Editing a nanobody against an OmpA-like domain

The surface covered by the nanobody was made of a long helix, neighboring strands and nearby loops, mixing hydrophobic side chains with charged ones. It belonged to an OmpA-like domain-containing protein from an Ignavibacteriota bacterium.

Target sequence: MYVVGHTDMTGGFEYNVGLSLKRAHAVVKALVNEYDIVAERLAGKGAGPLCPVGSNKNENGRKLNRRVELVEM

Starting nanobody: QVQLAESGGGLVQAGGSLRLSCAASGRTSLIAFIGWFRQAPGKERDFVAGILLSSGRTYYADSVKGRFTITRDNYKNTLYLQMDSLKPEDTAVYYCKGLLVDDDSPSVDFVWGQGTLVTVSS

The two are predicted to dock like this:
């Protein structure tokens, strides 16, 4: 099971991939350390801006894209 | 800014039920995870149950599994904790704690509610 970080399309691609990955890792670490969730079931991944769910042309859409998802693989 | 407010606590007899609410306001899109914690007198604050908001996946401490259920109302930005088959050891102040994901950095932050008292009498 994966915690997947996402960004909007603001900024550079490599920066956003890195940001999304760091965000996912921070979330996984917090879930383990602050909420006592078992780490073996969680892995952090970064998708950068590649999976938008809202329009990157307005702030409301960008807010939807700045998100973390749980993905079963 | 994100604020969390708990409600629904009270006095109930063992075997009874209560439903707690955790209402979120402000920039609620920043919230990735909400968890319920409880603190009994003289004890540390313990994780009870939580939900990952993007997927709806729920997590429960072993001590409450099968008795407590998380639900949510996305229209009201409110998370509920349904507590059934209550026992005296469930007596505690219950808090909700939000995990916040920053828009512009990889860091995370947290917000706590003020707490709501649950007393289970034998």
């Amino acid at each position: 099971m994966y915690v997947v970080g996402h960004t909007d399309m603001t900024g550079g691609f490599e920066y956003n991939v890195g940001l999304s990955l760091k965000r996912a890792h921070a979330v996984v670490k917090a879930l383990v350390n602050e909420y006592d969730i078992v780490a073996e079931r969680l892995a952090g991944k970064g998708a950068g801006p590649l999976c938008p769910v809202g329009s990157n042309k307005n702030e409301n859409g960008r807010k939807l894209n700045r998100r973390v998802e749980l993905v079963e693989m | 800014q994100v604020q969390l407010a708990e409600s629904g606590g009270g006095l109930v007899q063992a075997g009874g039920s209560l439903r707690l609410s955790c209402a979120a306001s402000g920039r609620t899109s920043l919230i990735a995870f909400i968890g319920w914690f409880r603190q009994a007198p003289g004890k540390e604050r313990d994780f009870v149950a939580g939900i990952l908001l993007s997927s709806g996946r729920t997590y429960y401490a072993d001590s409450v599994k099968g008795r407590f259920t998380i639900t949510r109302d996305n229209y009201k930005n409110t998370l509920y904790l349904q507590m059934d088959s209550l026992k005296p050891e469930d007596t505690a102040v219950y808090y909700c704690k939000g995990l916040l994901v920053d828009d512009d950095s990889p860091s995370v932050d947290f917000v706590w509610g003020q707490g709501t008292l649950v007393t289970v009498s034998s």

All structures and binding effects described here were computed, not measured. Numbering runs sequentially along each chain rather than following an antibody scheme. Edited residues belong to the binder, and the residues they contact belong to the target. Each round was compared with the working design, the best so far, initially a nanobody with no reliable placement on the target.

Round 1. Serine 29 in CDR1, with no established contacts, was changed to aspartate. Predicted binding was about the same, and the edit was set aside. Asp29 found no lasting partner on the target.

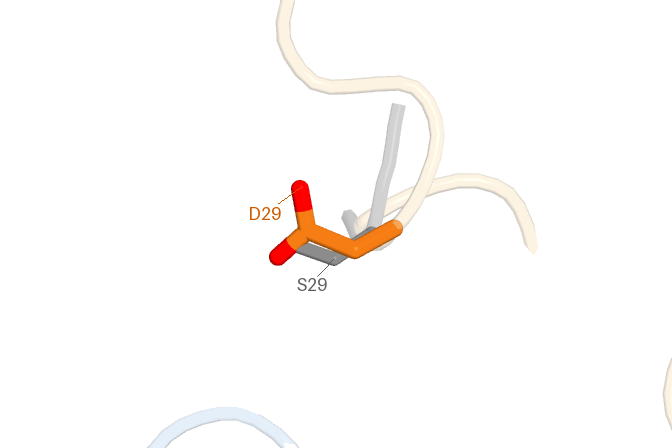
Serine 29 to aspartate, with no target residue close enough to draw; close-ups show old side chains gray, new ones orange and target residues blue. Throughout, dashed lines are the polar contacts of just the one model drawn; the description keeps to bonds found in a majority of the models.

Round 2. Two CDR3 edits came together, glycine 98 to tyrosine and aspartate 103 to arginine, neither at a position with known contacts. The variant was predicted to bind more weakly and was dropped. Its placement remained uncertain, and neither edit could be blamed individually.

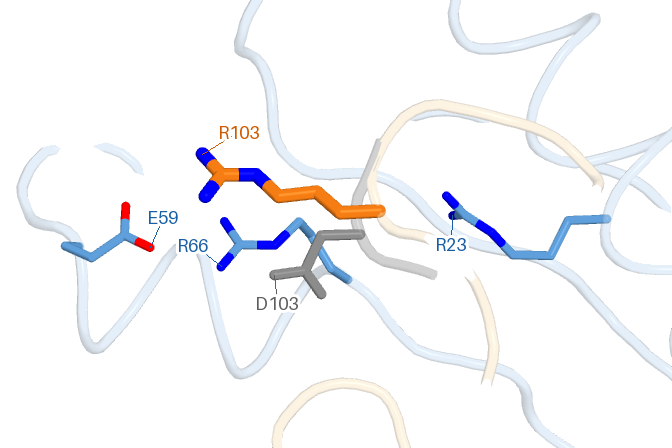
Aspartate 103 to arginine, with target Arg23, Glu59 and Arg66.

Round 3. Lysine 97 to methionine removed a charge at the base of CDR3, where contacts were still undefined. Weaker predicted binding meant the lysine stayed. No dependable model emerged to explain the loss.

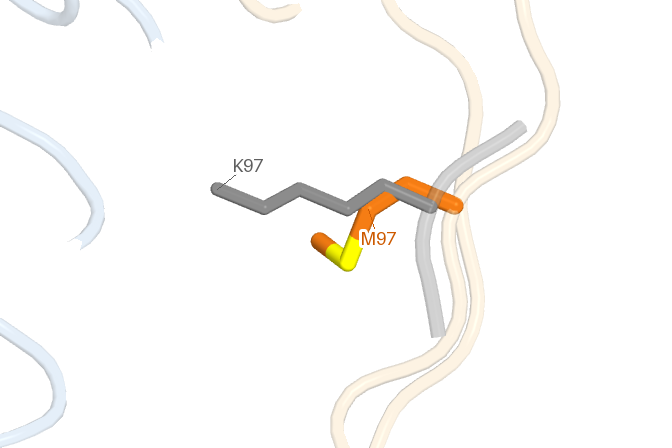
Lysine 97 to methionine, with the old binder overlaid on the new pose and no target residue nearby.

Round 4. Arginine 57 in CDR2, without an assigned partner, became threonine. Predicted binding hardly changed, so arginine was retained. Thr57 packed against target Met1, a contact that brought no evident advantage.

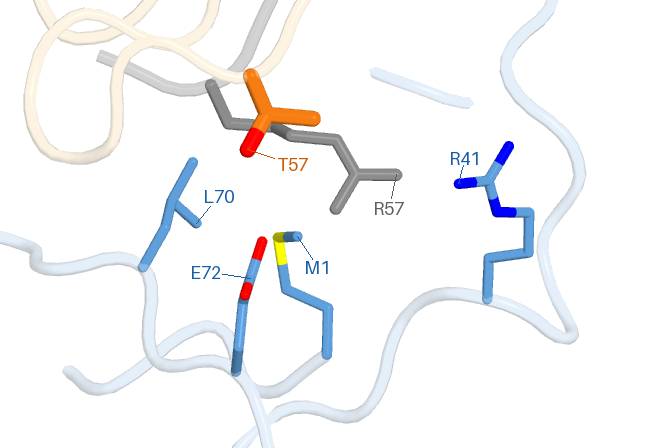
Arginine 57 to threonine, with target Met1, Arg41, Leu70 and Glu72.

Round 5. Serine 54 to asparagine enlarged a polar CDR2 residue whose contacts were unknown. The variant was predicted to bind about as tightly and was not adopted. It still lacked a convincing position on the target.

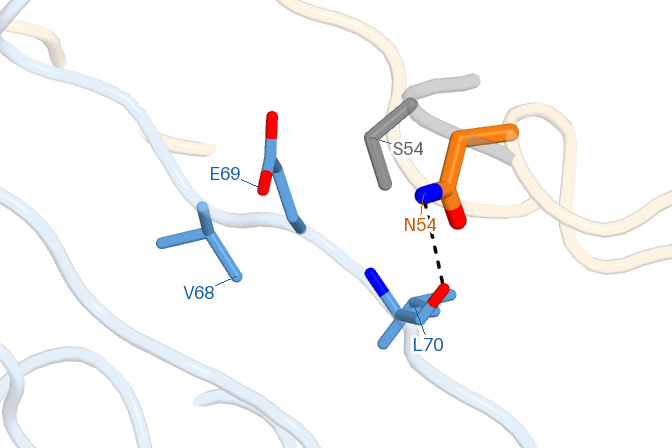
Serine 54 to asparagine, with target Val68, Glu69 and Leu70.

Round 6. Leucine 99 in CDR3, with no contacts yet defined, was changed to arginine. The result was predicted to bind more weakly and was discarded. Placement stayed unresolved, though a charge may have been unsuitable where a hydrophobic group had been.

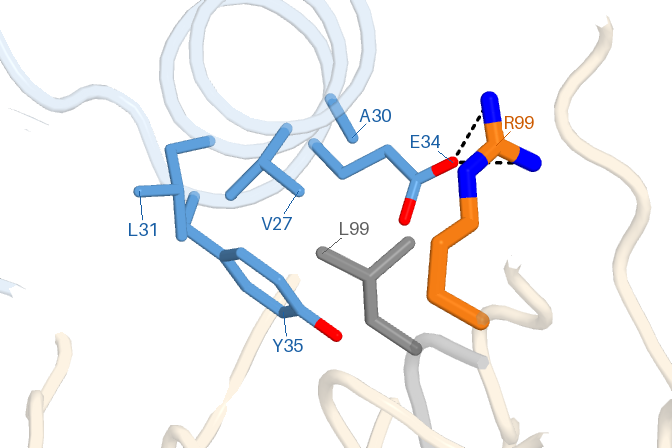
Leucine 99 to arginine, with target Val27, Ala30, Leu31, Glu34 and Tyr35.

Round 7. Leucine 99 to glutamine put a neutral, polar group at the same position. Predicted binding weakened, and leucine remained. Again there were no trustworthy contacts, but the two substitutions suggested that losing hydrophobic character mattered more than gaining charge.

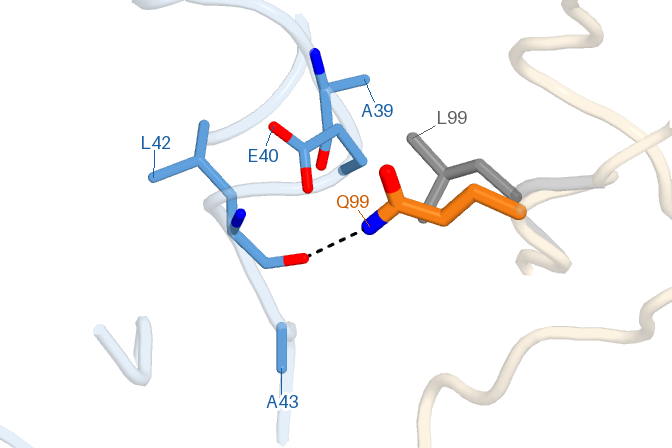
Leucine 99 to glutamine, with the old binder overlaid on the new pose, near target Ala39, Glu40, Leu42 and Ala43.

Round 8. Valine 101 in CDR3, also without established partners, became leucine. This variant was predicted to bind more tightly and became the working design. The nanobody now had a credible placement, with Leu101 against target Arg23, Arg67 and Val68. The longer hydrophobic side chain probably reached better between helix and strand, where the arginines' carbon chains could also offer packing surface.

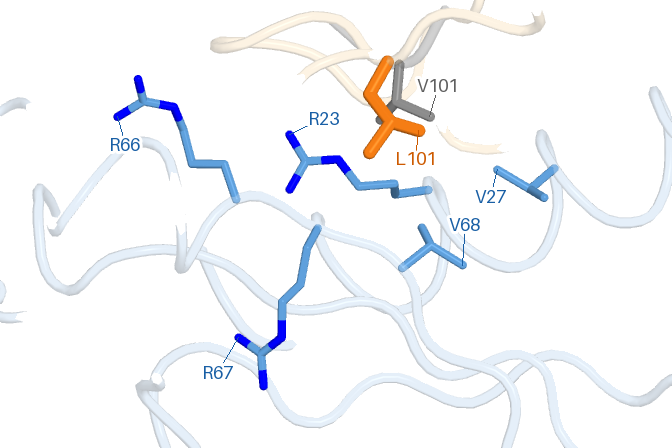
Valine 101 to leucine, with target Arg23, Val27, Arg66, Arg67 and Val68.

Round 9. Phenylalanine 33 to leucine replaced a CDR1 ring resting on target Leu31, Tyr35 and Ile37. Binding was predicted to be weaker, so the ring was kept. The variant could not be placed reliably, perhaps because leucine covered too little of this hydrophobic patch.

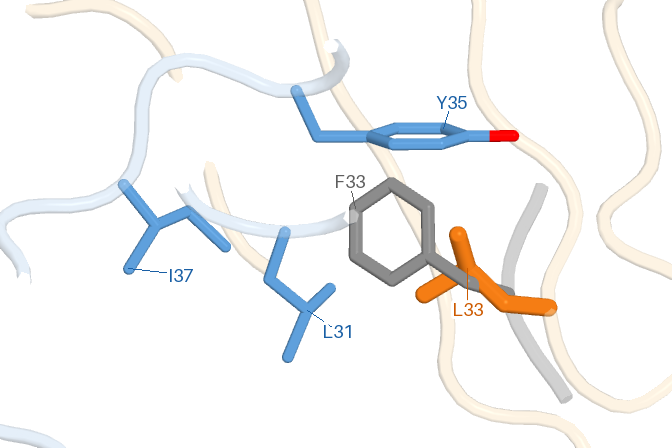
Phenylalanine 33 to leucine, with target Leu31, Tyr35 and Ile37.

Round 10. Leucine 101, packed against target Arg23, Arg67 and Val68, was changed to glutamate. The variant was predicted to bind far more weakly and was dropped. Its placement became uncertain. Despite the neighboring arginines, this spot apparently called for nonpolar bulk rather than an opposite charge.

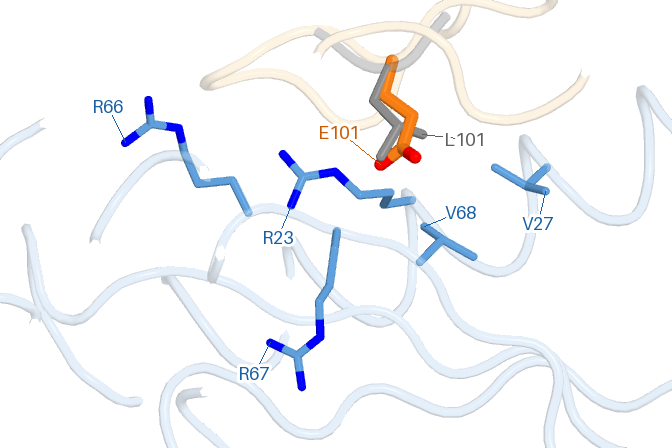
Leucine 101 to glutamate, with target Arg23, Val27, Arg66, Arg67 and Val68.

Round 11. Proline 106 to tryptophan altered a CDR3 residue lying on target Leu19 and Lys22. Predicted binding fell sharply, and proline stayed. No reliable arrangement survived; the large ring may have crowded the helix, or the loop may have needed proline's rigidity.

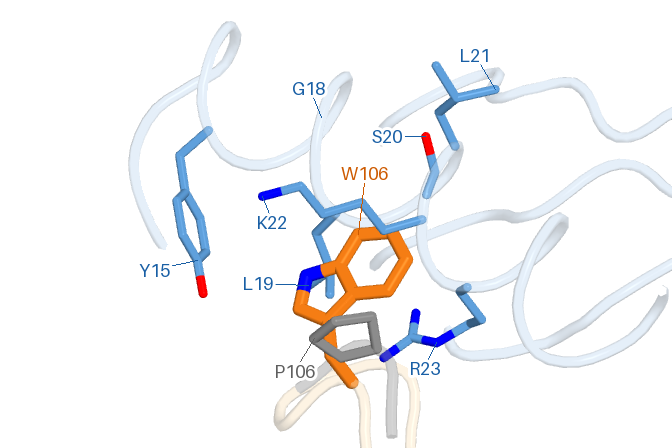
Proline 106 to tryptophan, overlaid on the earlier design's pose, with target Tyr15 and Gly18 through Arg23.

Round 12. Aspartate 103 was lengthened to glutamate. The aspartate had made a backbone hydrogen bond with target Arg23, and both packed and formed a salt bridge with Arg66. Predicted binding was essentially unchanged, and the edit was left out. Glu103 preserved the Arg66 interactions but lost the hydrogen bond and approached the like-charged target Glu59, so extra reach seemed to offer nothing.

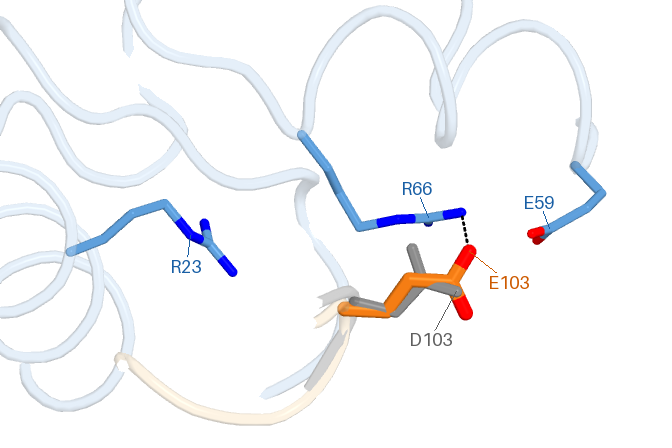
Aspartate 103 to glutamate, with target Arg23, Glu59 and Arg66.

Round 13. Leucine 53 to methionine was combined with arginine 57 to threonine in CDR2. Leu53 had no persistent contact, while Arg57 lay on target Met1 and Leu70 and formed a salt bridge with Glu72. The pair was predicted to bind about equally well and was not kept. Met53 found no steady partner and Thr57 retained only Leu70, suggesting that the salt bridge was dispensable.

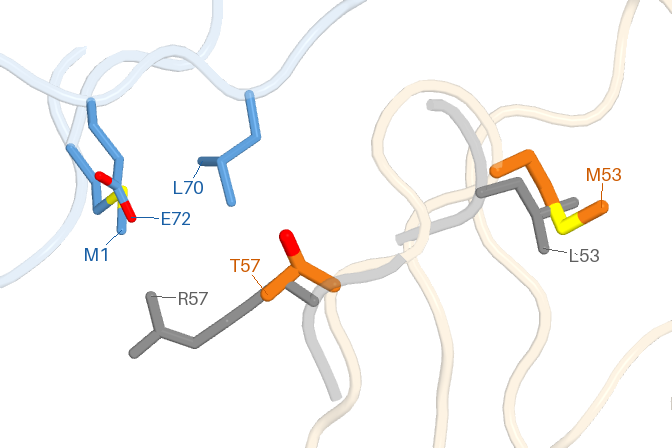
Arginine 57 to threonine and leucine 53 to methionine, with target Met1, Leu70 and Glu72.

Round 14. Lysine 97 to methionine was tried again, now that the lysine formed a salt bridge with target Glu34 and met Tyr35 through packing and a backbone hydrogen bond. The variant was predicted to bind much more weakly and was discarded. It had no dependable placement. Methionine is similar in size but uncharged, which pointed to the salt bridge as the likely loss.

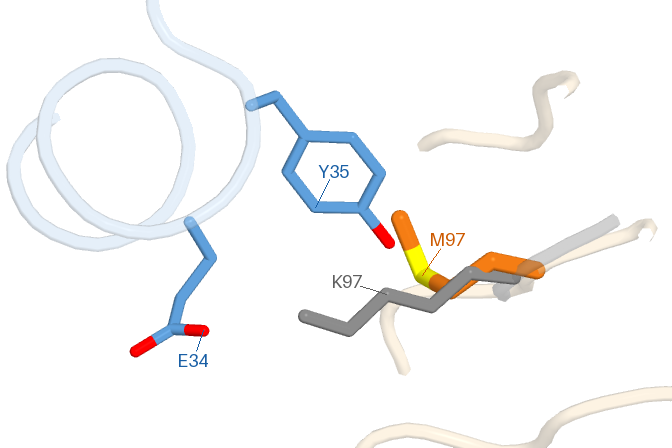
Lysine 97 to methionine, overlaid on the earlier design's pose, with target Glu34 and Tyr35.

Round 15. Leucine 52, a CDR2 residue against target Leu70, became methionine. Tighter binding was predicted, and the edit joined Leu101 in the working design. Met52 touched the same partner, so the contacts did not explain the gain; its flexible chain may simply have fitted the strand better.

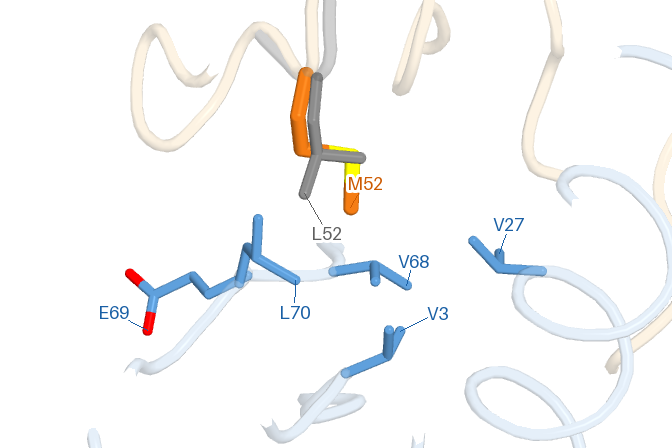
Leucine 52 to methionine, with target Val3, Val27, Val68, Glu69 and Leu70.

Round 16. Serine 29 to aspartate returned alongside aspartate 102 to serine in CDR3. Ser29 had only grazed target Lys63, and Asp102 made a backbone hydrogen bond with Arg23. The pair was predicted to bind more tightly, and both edits were carried forward. Asp29 packed against Lys63, plausibly helped by opposite charges, while Ser102 kept the hydrogen bond. Binder Met52 also reached target Val68, and binder Asp103 packed on Arg66, a contact that varied between models. Neither edit was tested alone on this working design, so credit could not be divided.

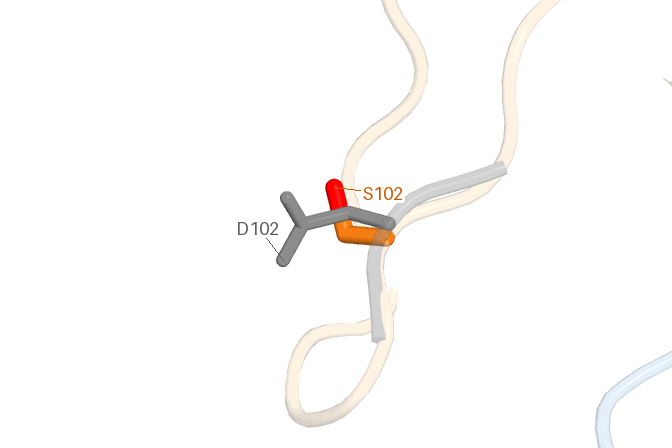
Aspartate 102 to serine, with no target residue close enough to draw.

Round 17. Phenylalanine 110 in CDR3, which covered target Ala30, Glu34 and Tyr35, was changed to glutamate. A large drop in predicted binding ruled the edit out. Glu110 lost that packing and sat near the negative Glu34, both likely penalties. Elsewhere, new contacts, including binder Phe37 against target Glu34, did not compensate, and binder Met52 slipped off Val68.

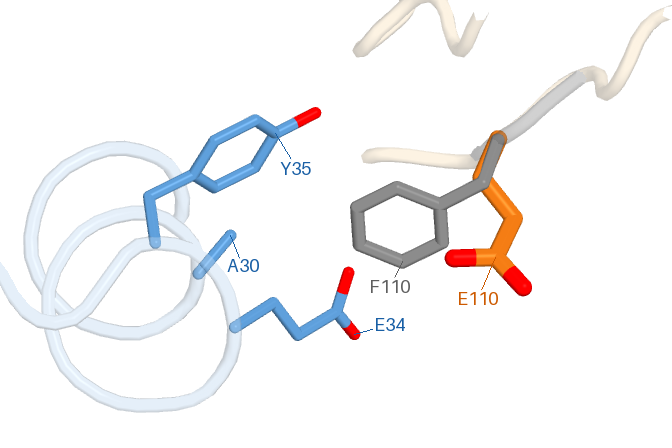
Phenylalanine 110 to glutamate, with target Ala30, Glu34 and Tyr35.

Round 18. Phenylalanine 110 to tryptophan placed a larger ring at the same helical patch. This variant was predicted to bind far more weakly, so phenylalanine remained. Trp110 kept the same partners, but binder Leu99 gained target Val27 while losing its packing and backbone hydrogen bond with Tyr35. The extra bulk probably disturbed the neighboring fit.

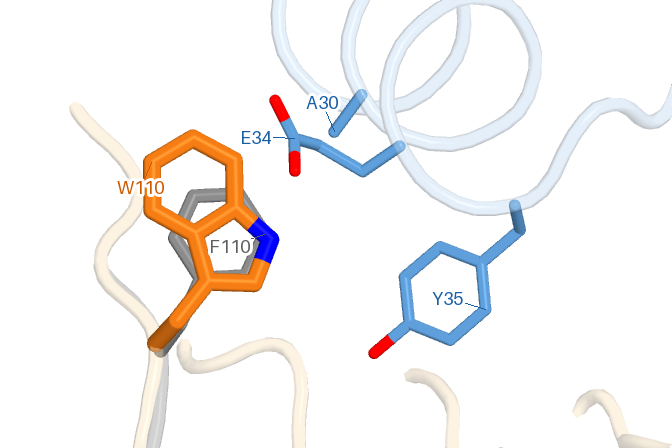
Phenylalanine 110 to tryptophan, with target Ala30, Glu34 and Tyr35.

Round 19. Aspartate 29, resting against target Lys63, became glutamate. The variant was predicted to bind more weakly and was set aside. Glu29 only brushed Lys63, suggesting that side-chain length mattered even with the charge preserved.

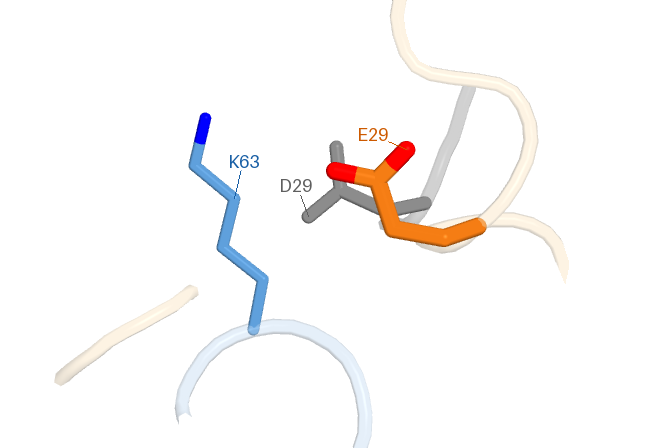
Aspartate 29 to glutamate, with target Lys63.

The best design overall came from round 16 and carried Asp29, Met52, Leu101 and Ser102. It was predicted to bind far more tightly than the starting nanobody, although confidence in its modelled interface was only moderate.

Final nanobody: QVQLAESGGGLVQAGGSLRLSCAASGRTDLIAFIGWFRQAPGKERDFVAGIMLSSGRTYYADSVKGRFTITRDNYKNTLYLQMDSLKPEDTAVYYCKGLLLSDDSPSVDFVWGQGTLVTVSS

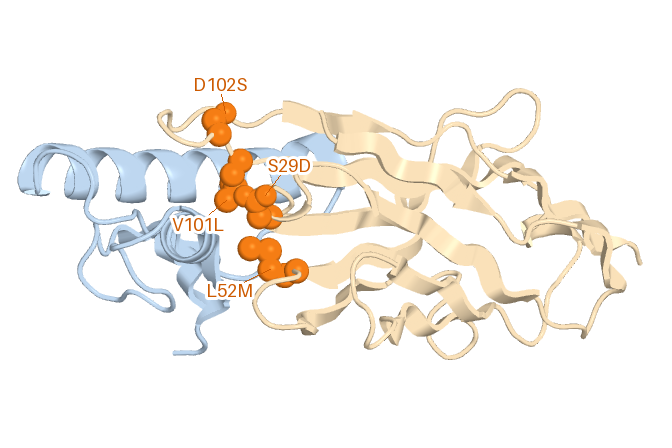
The final complex, with the target pale blue, the binder pale orange and side chains differing from the start as orange spheres.

The predictions favored closely fitted hydrophobic side chains around the target's helix. Target Tyr35 and its neighbors were covered by binder Phe33, Leu99 and Phe110, with the positive Lys97 paired to target Glu34. Binder Leu101 suited the space beside target Arg23 and Val68, Met52 the strand at Val68 and Leu70, and the compact Pro106 the surface at Leu19 and Lys22. Acidic binder residues suited the basic edge, with aspartate preferred at 29 beside target Lys63 and either acid tolerated at 103 beside Arg66. The predictions argued against polar or charged replacements at binder positions 99, 101 and 110, tryptophan at 106 or 110, leucine in place of the ring at 33, and removing the charge at 97.